The target was a DUF86 domain-containing protein from the Parcubacteria group, and the binder was a nanobody, a single antibody domain that reaches its target mainly through three loops, CDR1, CDR2 and CDR3. Structures and outcomes alike were computed, not measured, so every statement about binding here is a prediction. Residues were numbered sequentially along each chain.

Target sequence: MIFHSMDPELKRKIQRLQGYFNDLSPYLDMDTDALLGNKEKLASMERFFQLMADEAFDTNSAIAYELGNEIPESNRSTFIVLSDLGVLERNFAEKIAGSAGVRNAIIHDYEKLQKKKLIEDIKKFVELYKEYIKILINRFVQEK

Starting nanobody: EVQLVESGGGLVQAGGSLRLSCVASGIIFDDHLLAWYRQPPGNERDWVATILGKTILYADSVKGRFTVSRDNAKNTLYLQMNSLEPEDTATYYCWDFDRRIWGQGTLVTVSS

Folding the sequences together gives this model.
């Protein structure tokens, strides 16, 4: 399914997704214990993941509205709606939808004992976001 | 050892052309999402173009003047830059999105 490539708003959203993924990338290569010991770098990792996830939720909602006139009920459901519309494979959508929970953990500033798990979850979900961005480019950006 | 090496940069007069190359070693590009970025002096790295399969995206500032292509047999990504302007002056970087690696950069200077 090819969405209209002349939709400049969707193109800008996809560009921002790539940008946030790029900004996040240096922190993905850092050892988890090193990040735990560097509050500034950890905060940057969390911030860029949050920005990437929030942009994805917004992008999913825009696609859901354009393709099916649907308004997802939650950040998690934005991915599920894209599966219902045939944009994402169901199993993939269910896996990546879990990133809404990680984004919420960042926002609510869960502390201390859970920061190691948070870092590991971010690293895991970024691999799914890599594939998600490539899926969007292939399905919604037409060559000229 | 996995590396991306850019080449083809240099000094060029406004209105001129340059062709940049990015050669990968230790990996094959195949189905990777690849991109060109540039960093003007004293500024942050800016996105220039992305290529995935046959899909190519350009930043508005370069659309119509720059062309991206890839030759998977040679593991090489190209950037053809035409109608160069002084604001195109930057260090140009190759980015492999899948492997999350940058090249070393190649400097392009456009003089008026």
């Amino acid at each position: 399914m090819i969405f209209h490539s002349m939709d400049p708003e969707l193109k800008r959203k996809i560009q921002r997704l790539q940008g946030y993924f790029n900004d996040l990338s240096p922190y993905l290569d850092m050892d988890t214990d090193a990040l735990l010991g560097n509050k500034e770098k950890l905060a940057s990792m969390e911030r860029f993941f949050q920005l990437m996830a929030d942009e994805a939720f917004d992008t999913n909602s825009a696609i859901a509205y354009e393709l099916g006139n649907e308004i997802p009920e939650s950040n998690r459901s934005t991915f599920i709606v894209l599966s219902d519309l045939g944009v994402l494979e169901r199993n993939f959508a269910e896996k990546i939808a879990g990133s809404a929970g990680v984004r919420n953990a960042i926002i609510h500033d869960y502390e201390k004992l859970q920061k190691k798990k948070l870092i590991e979850d971010i690293k895991k979900f970024v691999e799914l976001y890599k594939e998600y961005i490539k899926i969007l480019i292939n399905r919604f950006v037409q060559e000229k | 050892e996995v590396q991306l090496v850019e080449s083809g940069g240099g000094l060029v007069q406004a209105g001129g052309s340059l062709r940049l190359s990015c050669v990968a070693s230790g990996i094959i590009f195949d189905d990777h999402l690849l991109a060109w970025y540039r960093q003007p002096p004293g500024n942050e790295r800016d996105w220039v173009a992305t290529i995935l399969g046959k899909t190519i995206l350009y930043a508005d500032s370069v659309k119509g003047r720059f062309t991206v292509s890839r030759d998977n047999a040679k593991n090489t990504l190209y950037l053809q830059m035409n109608s160069l302007e002084p604001e195109d002056t930057a260090t140009y970087y190759c980015w492999d999105f899948d492997r999350r690696i940058w090249g070393q950069g190649t400097l392009v200077t456009v003089s008026s």

In the starting model, the nanobody sat mainly across target helices. CDR2 lay over one part of the site: T50 hydrogen-bonded to the target's Q18, L52 packed against K134, I137 and N138, and T55 and L57 covered I137, V141 and K11. In CDR1, L33 packed on K134. CDR3 supplied F97, set against F21, K130 and I133, along with two charged residues: D98 paired with K134, and R100 with D29. This design was the first incumbent, the one each candidate had to beat.

The first candidate carried a single change, T50I, in CDR2. It was a far poorer predicted binder, and the incumbent stayed. T50 had hydrogen-bonded to the target's Q18; I50 still packed on Q18 but lost that bond. The likely reason is polarity, since isoleucine's side chain cannot hydrogen-bond.

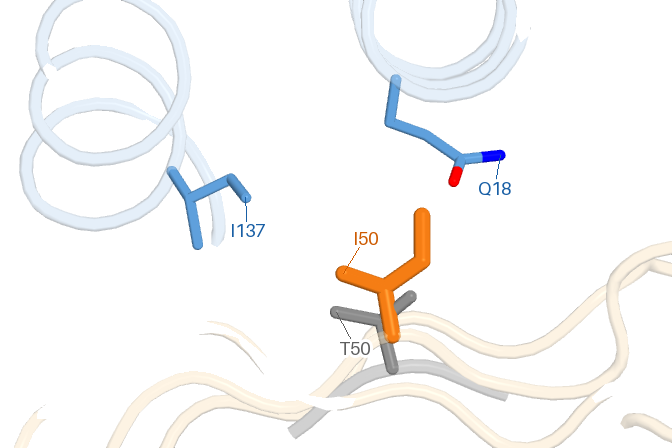
T50I in close-up, with the old side chain in gray, the new one in orange and the target's Q18 and I137 in blue. Throughout, dashed lines are the polar contacts of just the one model drawn; only those that persist from model to model count as bonds in the text.

The next candidate joined a CDR2 change to a CDR3 change: T55P + F97A. Predicted binding was far weaker, so neither was kept. T55 had packed on the target's I137 and V141, and F97 on F21, K130 and I133. The model gave no reliable placement for the new pair. Alanine's small side chain probably left much of F97's contact surface unfilled, but the share owed to each change could not be separated.

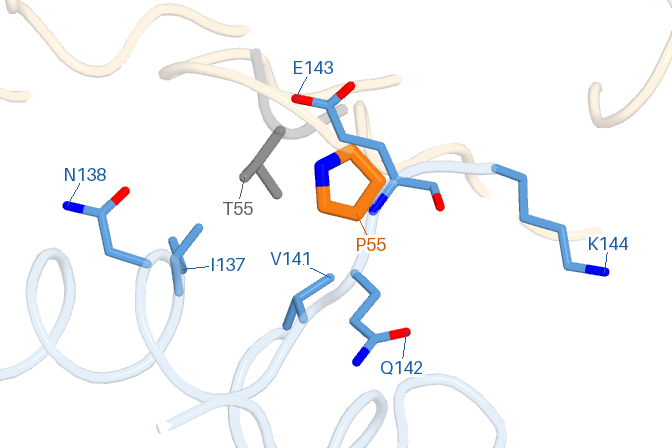
T55P laid onto the earlier design's pose, near the target's I137, V141 and K144.

F97K then tested the CDR3 position alone. Predicted affinity fell sharply, and the incumbent kept its phenylalanine. F97 had offered an aromatic surface to the target's F21, K130 and I133. Lysine instead brought a positive charge towards K130, which probably repelled it, though the binding pose was too uncertain to show new contacts.

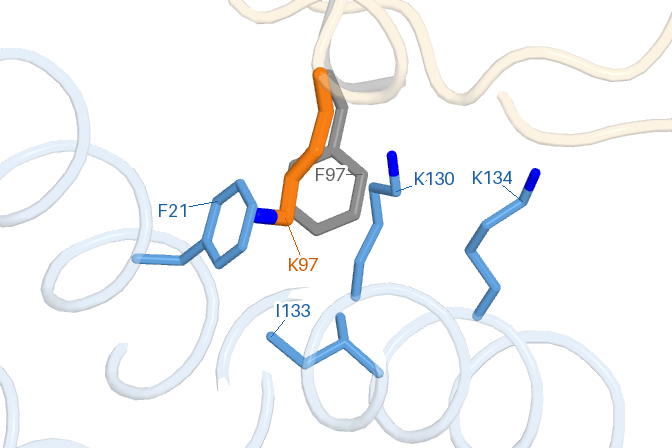
F97K laid onto the earlier design's pose, near the target's F21, K130, I133 and K134.

Three changes came together in D31N + L33I + R100S, the first two in CDR1 and the third in CDR3. This candidate was predicted to bind much more weakly and was set aside. D31 had used its backbone to hydrogen-bond to the target's K134, L33 had packed on K134, and R100 had paired with D29 while packing on F21, S25 and L28. Serine is short and uncharged, so losing the arginine's charge pairing plausibly hurt, but the trial did not isolate it.

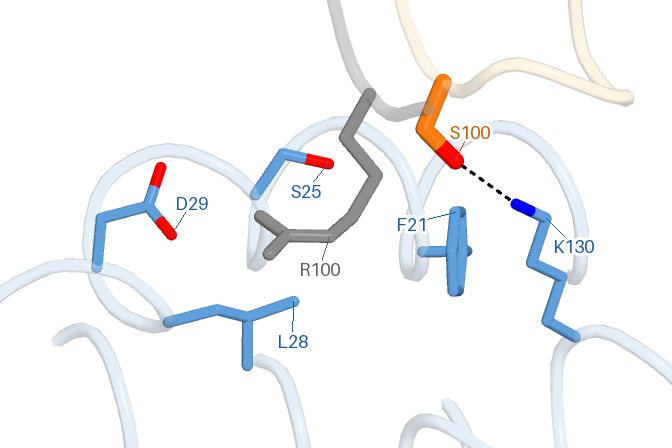
R100S in close-up, with the target's F21, S25, L28, D29 and K130.

H32D + I56K placed one new charge in CDR1 and another in CDR2. The pair made a better predicted binder, and both changes were carried forward. Contacts explained little of this: residue 32 only grazed the target's K134 before and after, while residue 56 went from grazing E143 to grazing V141 and K144. An acidic residue near K134 might have helped through charge attraction, but the gain belonged to the pair.

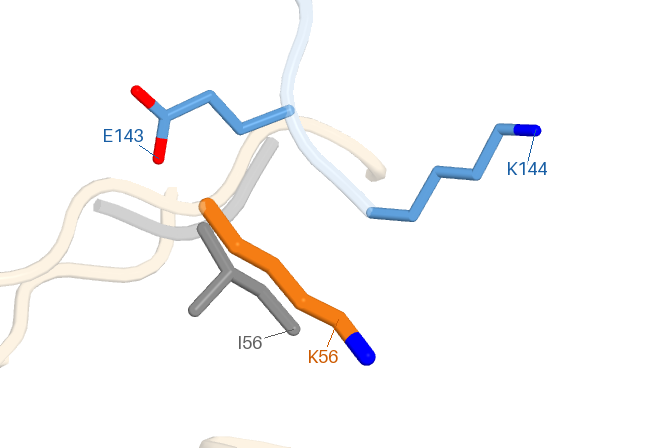
I56K in close-up, with the target's E143 and K144.

On that new incumbent, L33I + L57M + F97V altered one residue in each CDR. Predicted binding was far weaker, and all three were dropped. L33 had packed on the target's K134, L57 on K11 and V141, and F97 on F21, K130 and I133. With no dependable pose for the variant, only a cautious inference was possible: valine is smaller than phenylalanine and lacks its aromatic ring, so it probably covered less of the target.

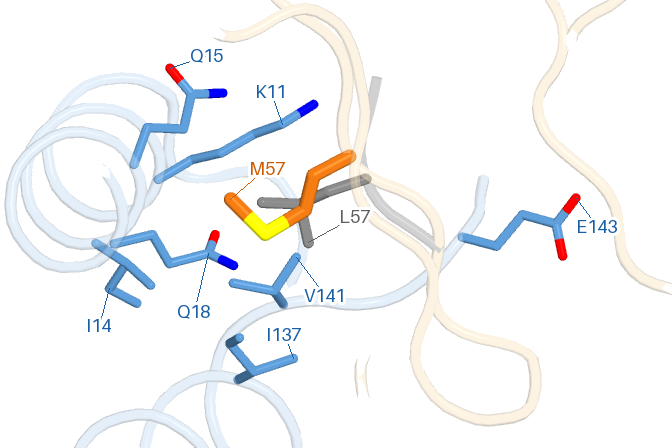
L57M in close-up, with the target's K11, Q15, V141 and E143 among the residues drawn.

K56V + F97V + R100Y came next, one change in CDR2 and two in CDR3. The candidate was a far poorer predicted binder, leaving the incumbent in place. V97 kept F21 but lost K130 and I133, consistent with its smaller size. Y100 gave up the salt bridge to D29, packed on S25, L28 and K130, and hydrogen-bonded to K130. Residue 56 still only grazed the target. The three effects could not be told apart.

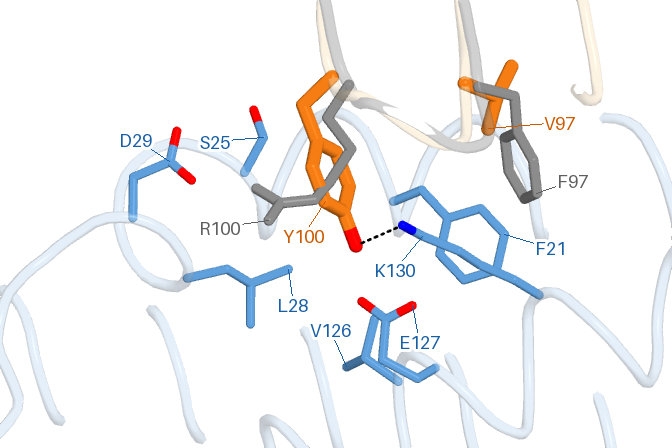
R100Y and F97V in close-up, with the target's F21, D29, E127 and K130 among the residues drawn.

Another trio, L33W + Y58R + R100Y, spanned all three CDRs. Predicted affinity rose, and all three changes entered the incumbent. L33 had packed only on the target's K134; W33 reached Q18, F21, K130, I133, K134 and I137. R58 kept the backbone hydrogen bond to K11 and added a salt bridge to E143, while Y100 again exchanged D29 for K130. Tryptophan's large aromatic surface probably contributed, although the trio was judged only as a whole.

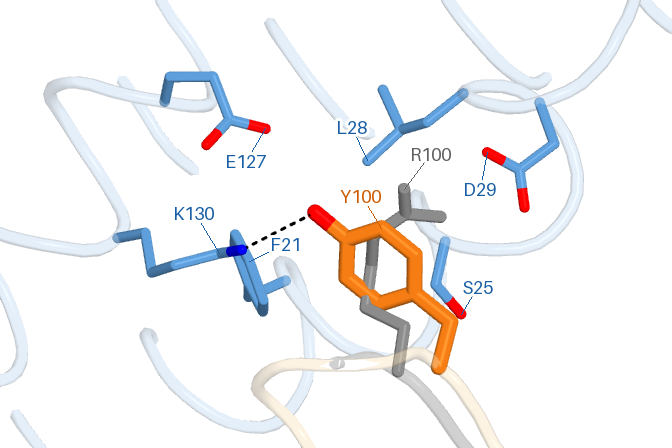
R100Y in close-up, with the target's F21, D29, E127 and K130 among the residues drawn.

T50Y + T55H + R58Y then changed three CDR2 positions. Predicted binding was much weaker, and none was retained. T50 had hydrogen-bonded to the target's Q18, T55 had packed on I137 and V141, and R58 had paired with E143. Tyrosine at 58 could not keep that charge pairing, a plausible part of the loss. The variant's own contacts could not be modelled with confidence.

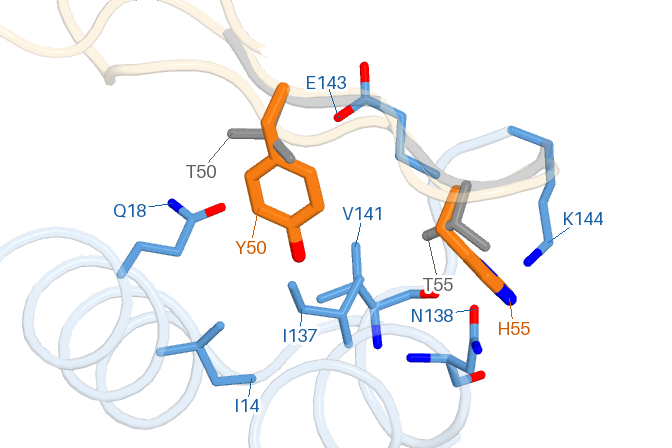
T55H and T50Y laid onto the earlier design's pose, near the target's Q18, I137, V141 and K144.

K56L was a single change at the edge of CDR2. Predicted affinity was essentially unchanged, so the incumbent kept K56. Both residues made a backbone-to-backbone hydrogen bond with the target's E143; the side chain moved its packing from K144 to E143. Since the shared bond did not depend on the side chain, this position probably tolerated either one.

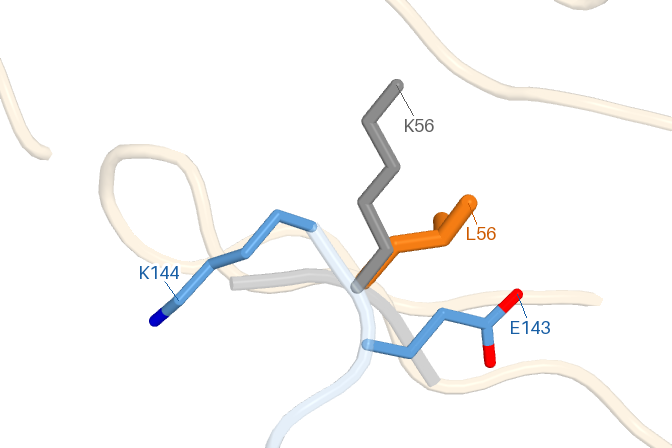
K56L in close-up, with the target's E143 and K144.

Y100R put arginine back into CDR3, this time alongside W33 and R58. The candidate was predicted to bind more tightly and became the incumbent. Y100 had packed on the target's F21, S25, L28 and K130 and hydrogen-bonded to K130. R100 kept S25 and L28 and formed salt bridges with D29 and E127. Its positive charge probably suited that acidic pair better than a neutral tyrosine did.

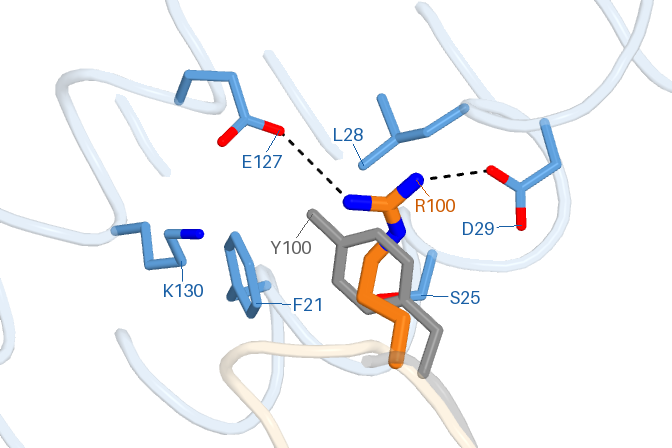
Y100R in close-up, with the target's S25, L28, D29 and E127 among the residues drawn.

L57S + D98N combined a CDR2 change with a CDR3 change. It was a far poorer predicted binder, and the incumbent stood. L57 had packed on the target's K11, Q15 and V141, where S57 made only slight contact. N98 hydrogen-bonded to K134 but lost the salt bridge there and the backbone bond to K130. Less greasy surface and a missing charge both fit the result, without showing which mattered more.

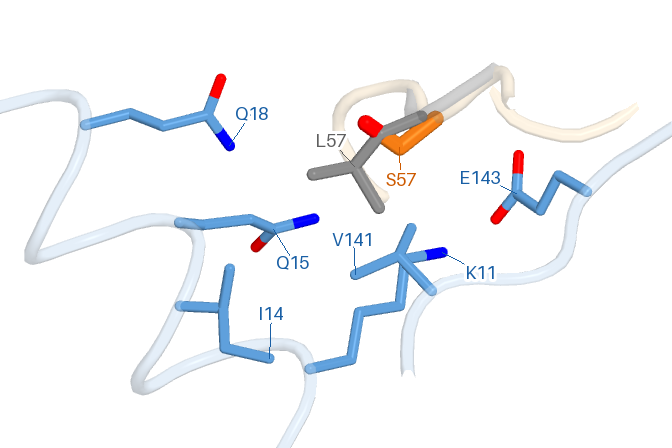
L57S in close-up, with the target's K11, Q15, V141 and E143 among the residues drawn.

W33D + T50Y altered CDR1 and CDR2 together. Predicted affinity dropped steeply, and both changes were rejected. W33 had spread over the target's Q18, F21, K130, I133, K134 and I137, and T50 had hydrogen-bonded to Q18. Aspartate is far too small to cover the same surface, a likely contributor, though no trustworthy pose emerged and T50Y changed at the same time.

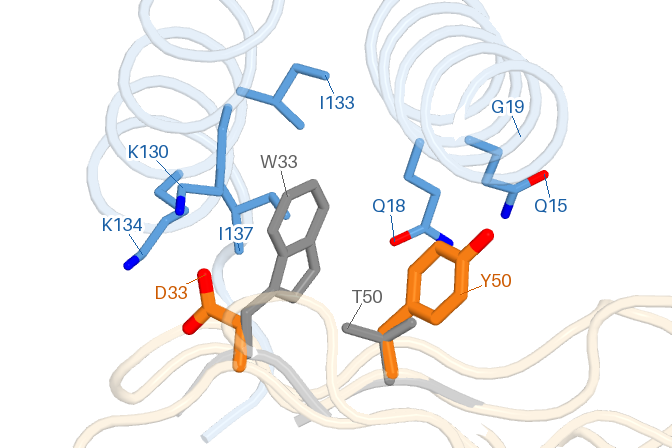
W33D and T50Y laid onto the earlier design's pose, near the target's Q18, K130, K134 and I137.

W33I + L52I + K54G changed one CDR1 residue and two in CDR2. The candidate was predicted to bind far more weakly, so the incumbent was untouched. W33 had its broad packing, L52 covered K134, I137 and N138, and K54 merely skirted E143 and K144. Isoleucine is smaller than tryptophan and not aromatic, which probably cost contact at 33, but the new arrangement was not confidently modelled.

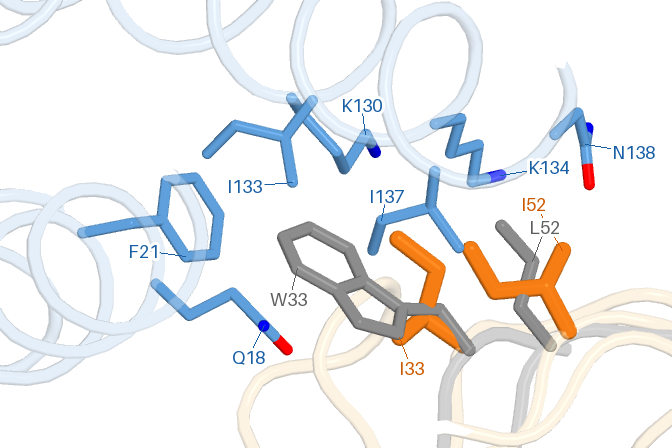
W33I and L52I in close-up, with the target's Q18, F21, K134 and I137 among the residues drawn.

F97L + R100N changed two CDR3 residues. Predicted binding was much weaker, and neither was adopted. F97 had packed on the target's Q18, F21 and N22; L97 kept only F21. N100 hydrogen-bonded to D29 and to the backbone of S25, but lost the salt bridges to D29 and E127. Losing the aromatic ring and the positive charge together probably explains much of the drop.

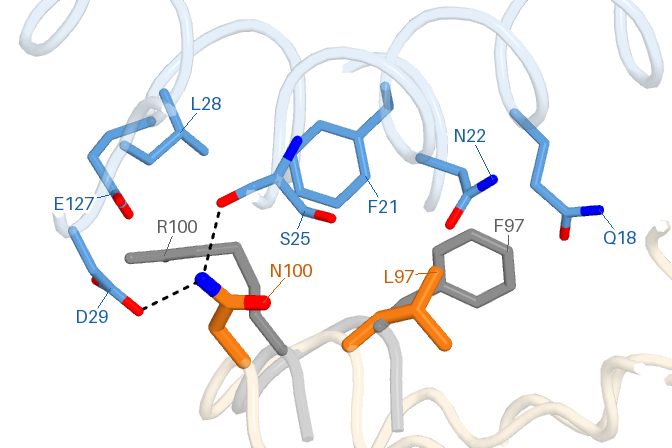
R100N and F97L in close-up, with the target's F21, N22, D29 and E127 among the residues drawn.

The best design overall was therefore the incumbent set by Y100R. It differed from the start by H32D, L33W, I56K and Y58R, with R100 restored, and was a far better predicted binder than the starting design.

Final nanobody: EVQLVESGGGLVQAGGSLRLSCVASGIIFDDDWLAWYRQPPGNERDWVATILGKTKLRADSVKGRFTVSRDNAKNTLYLQMNSLEPEDTATYYCWDFDRRIWGQGTLVTVSS

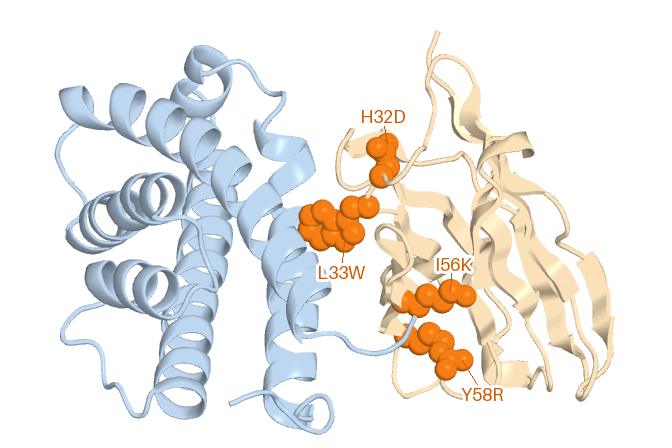
The whole final complex, with the target in pale blue, the binder in pale orange and the side chains that differ from the start as orange spheres.

What did this target want from a binder? The predictions favored a large aromatic at 33, over the target's Q18, F21, K130, I133, K134 and I137; isoleucine and aspartate there appeared only in losing combinations. They favored phenylalanine at 97: lysine failed alone, and alanine, valine and leucine failed in company. At 100, arginine suited the acidic D29 and E127, and beat tyrosine in a direct comparison.

In CDR2, T50 was worth keeping for its hydrogen bond to Q18: isoleucine failed alone, and tyrosine failed in two combinations. Leucine at 57 looked useful against K11, Q15 and V141, and arginine at 58 could pair with E143, though neither was tested alone. The same doubt covered D98, whose negative charge faced K134. Position 56 was forgiving, at least between lysine and leucine. The things to avoid were positive charge at 97, small replacements for the large aromatics, and loss of the charge pairing at 100.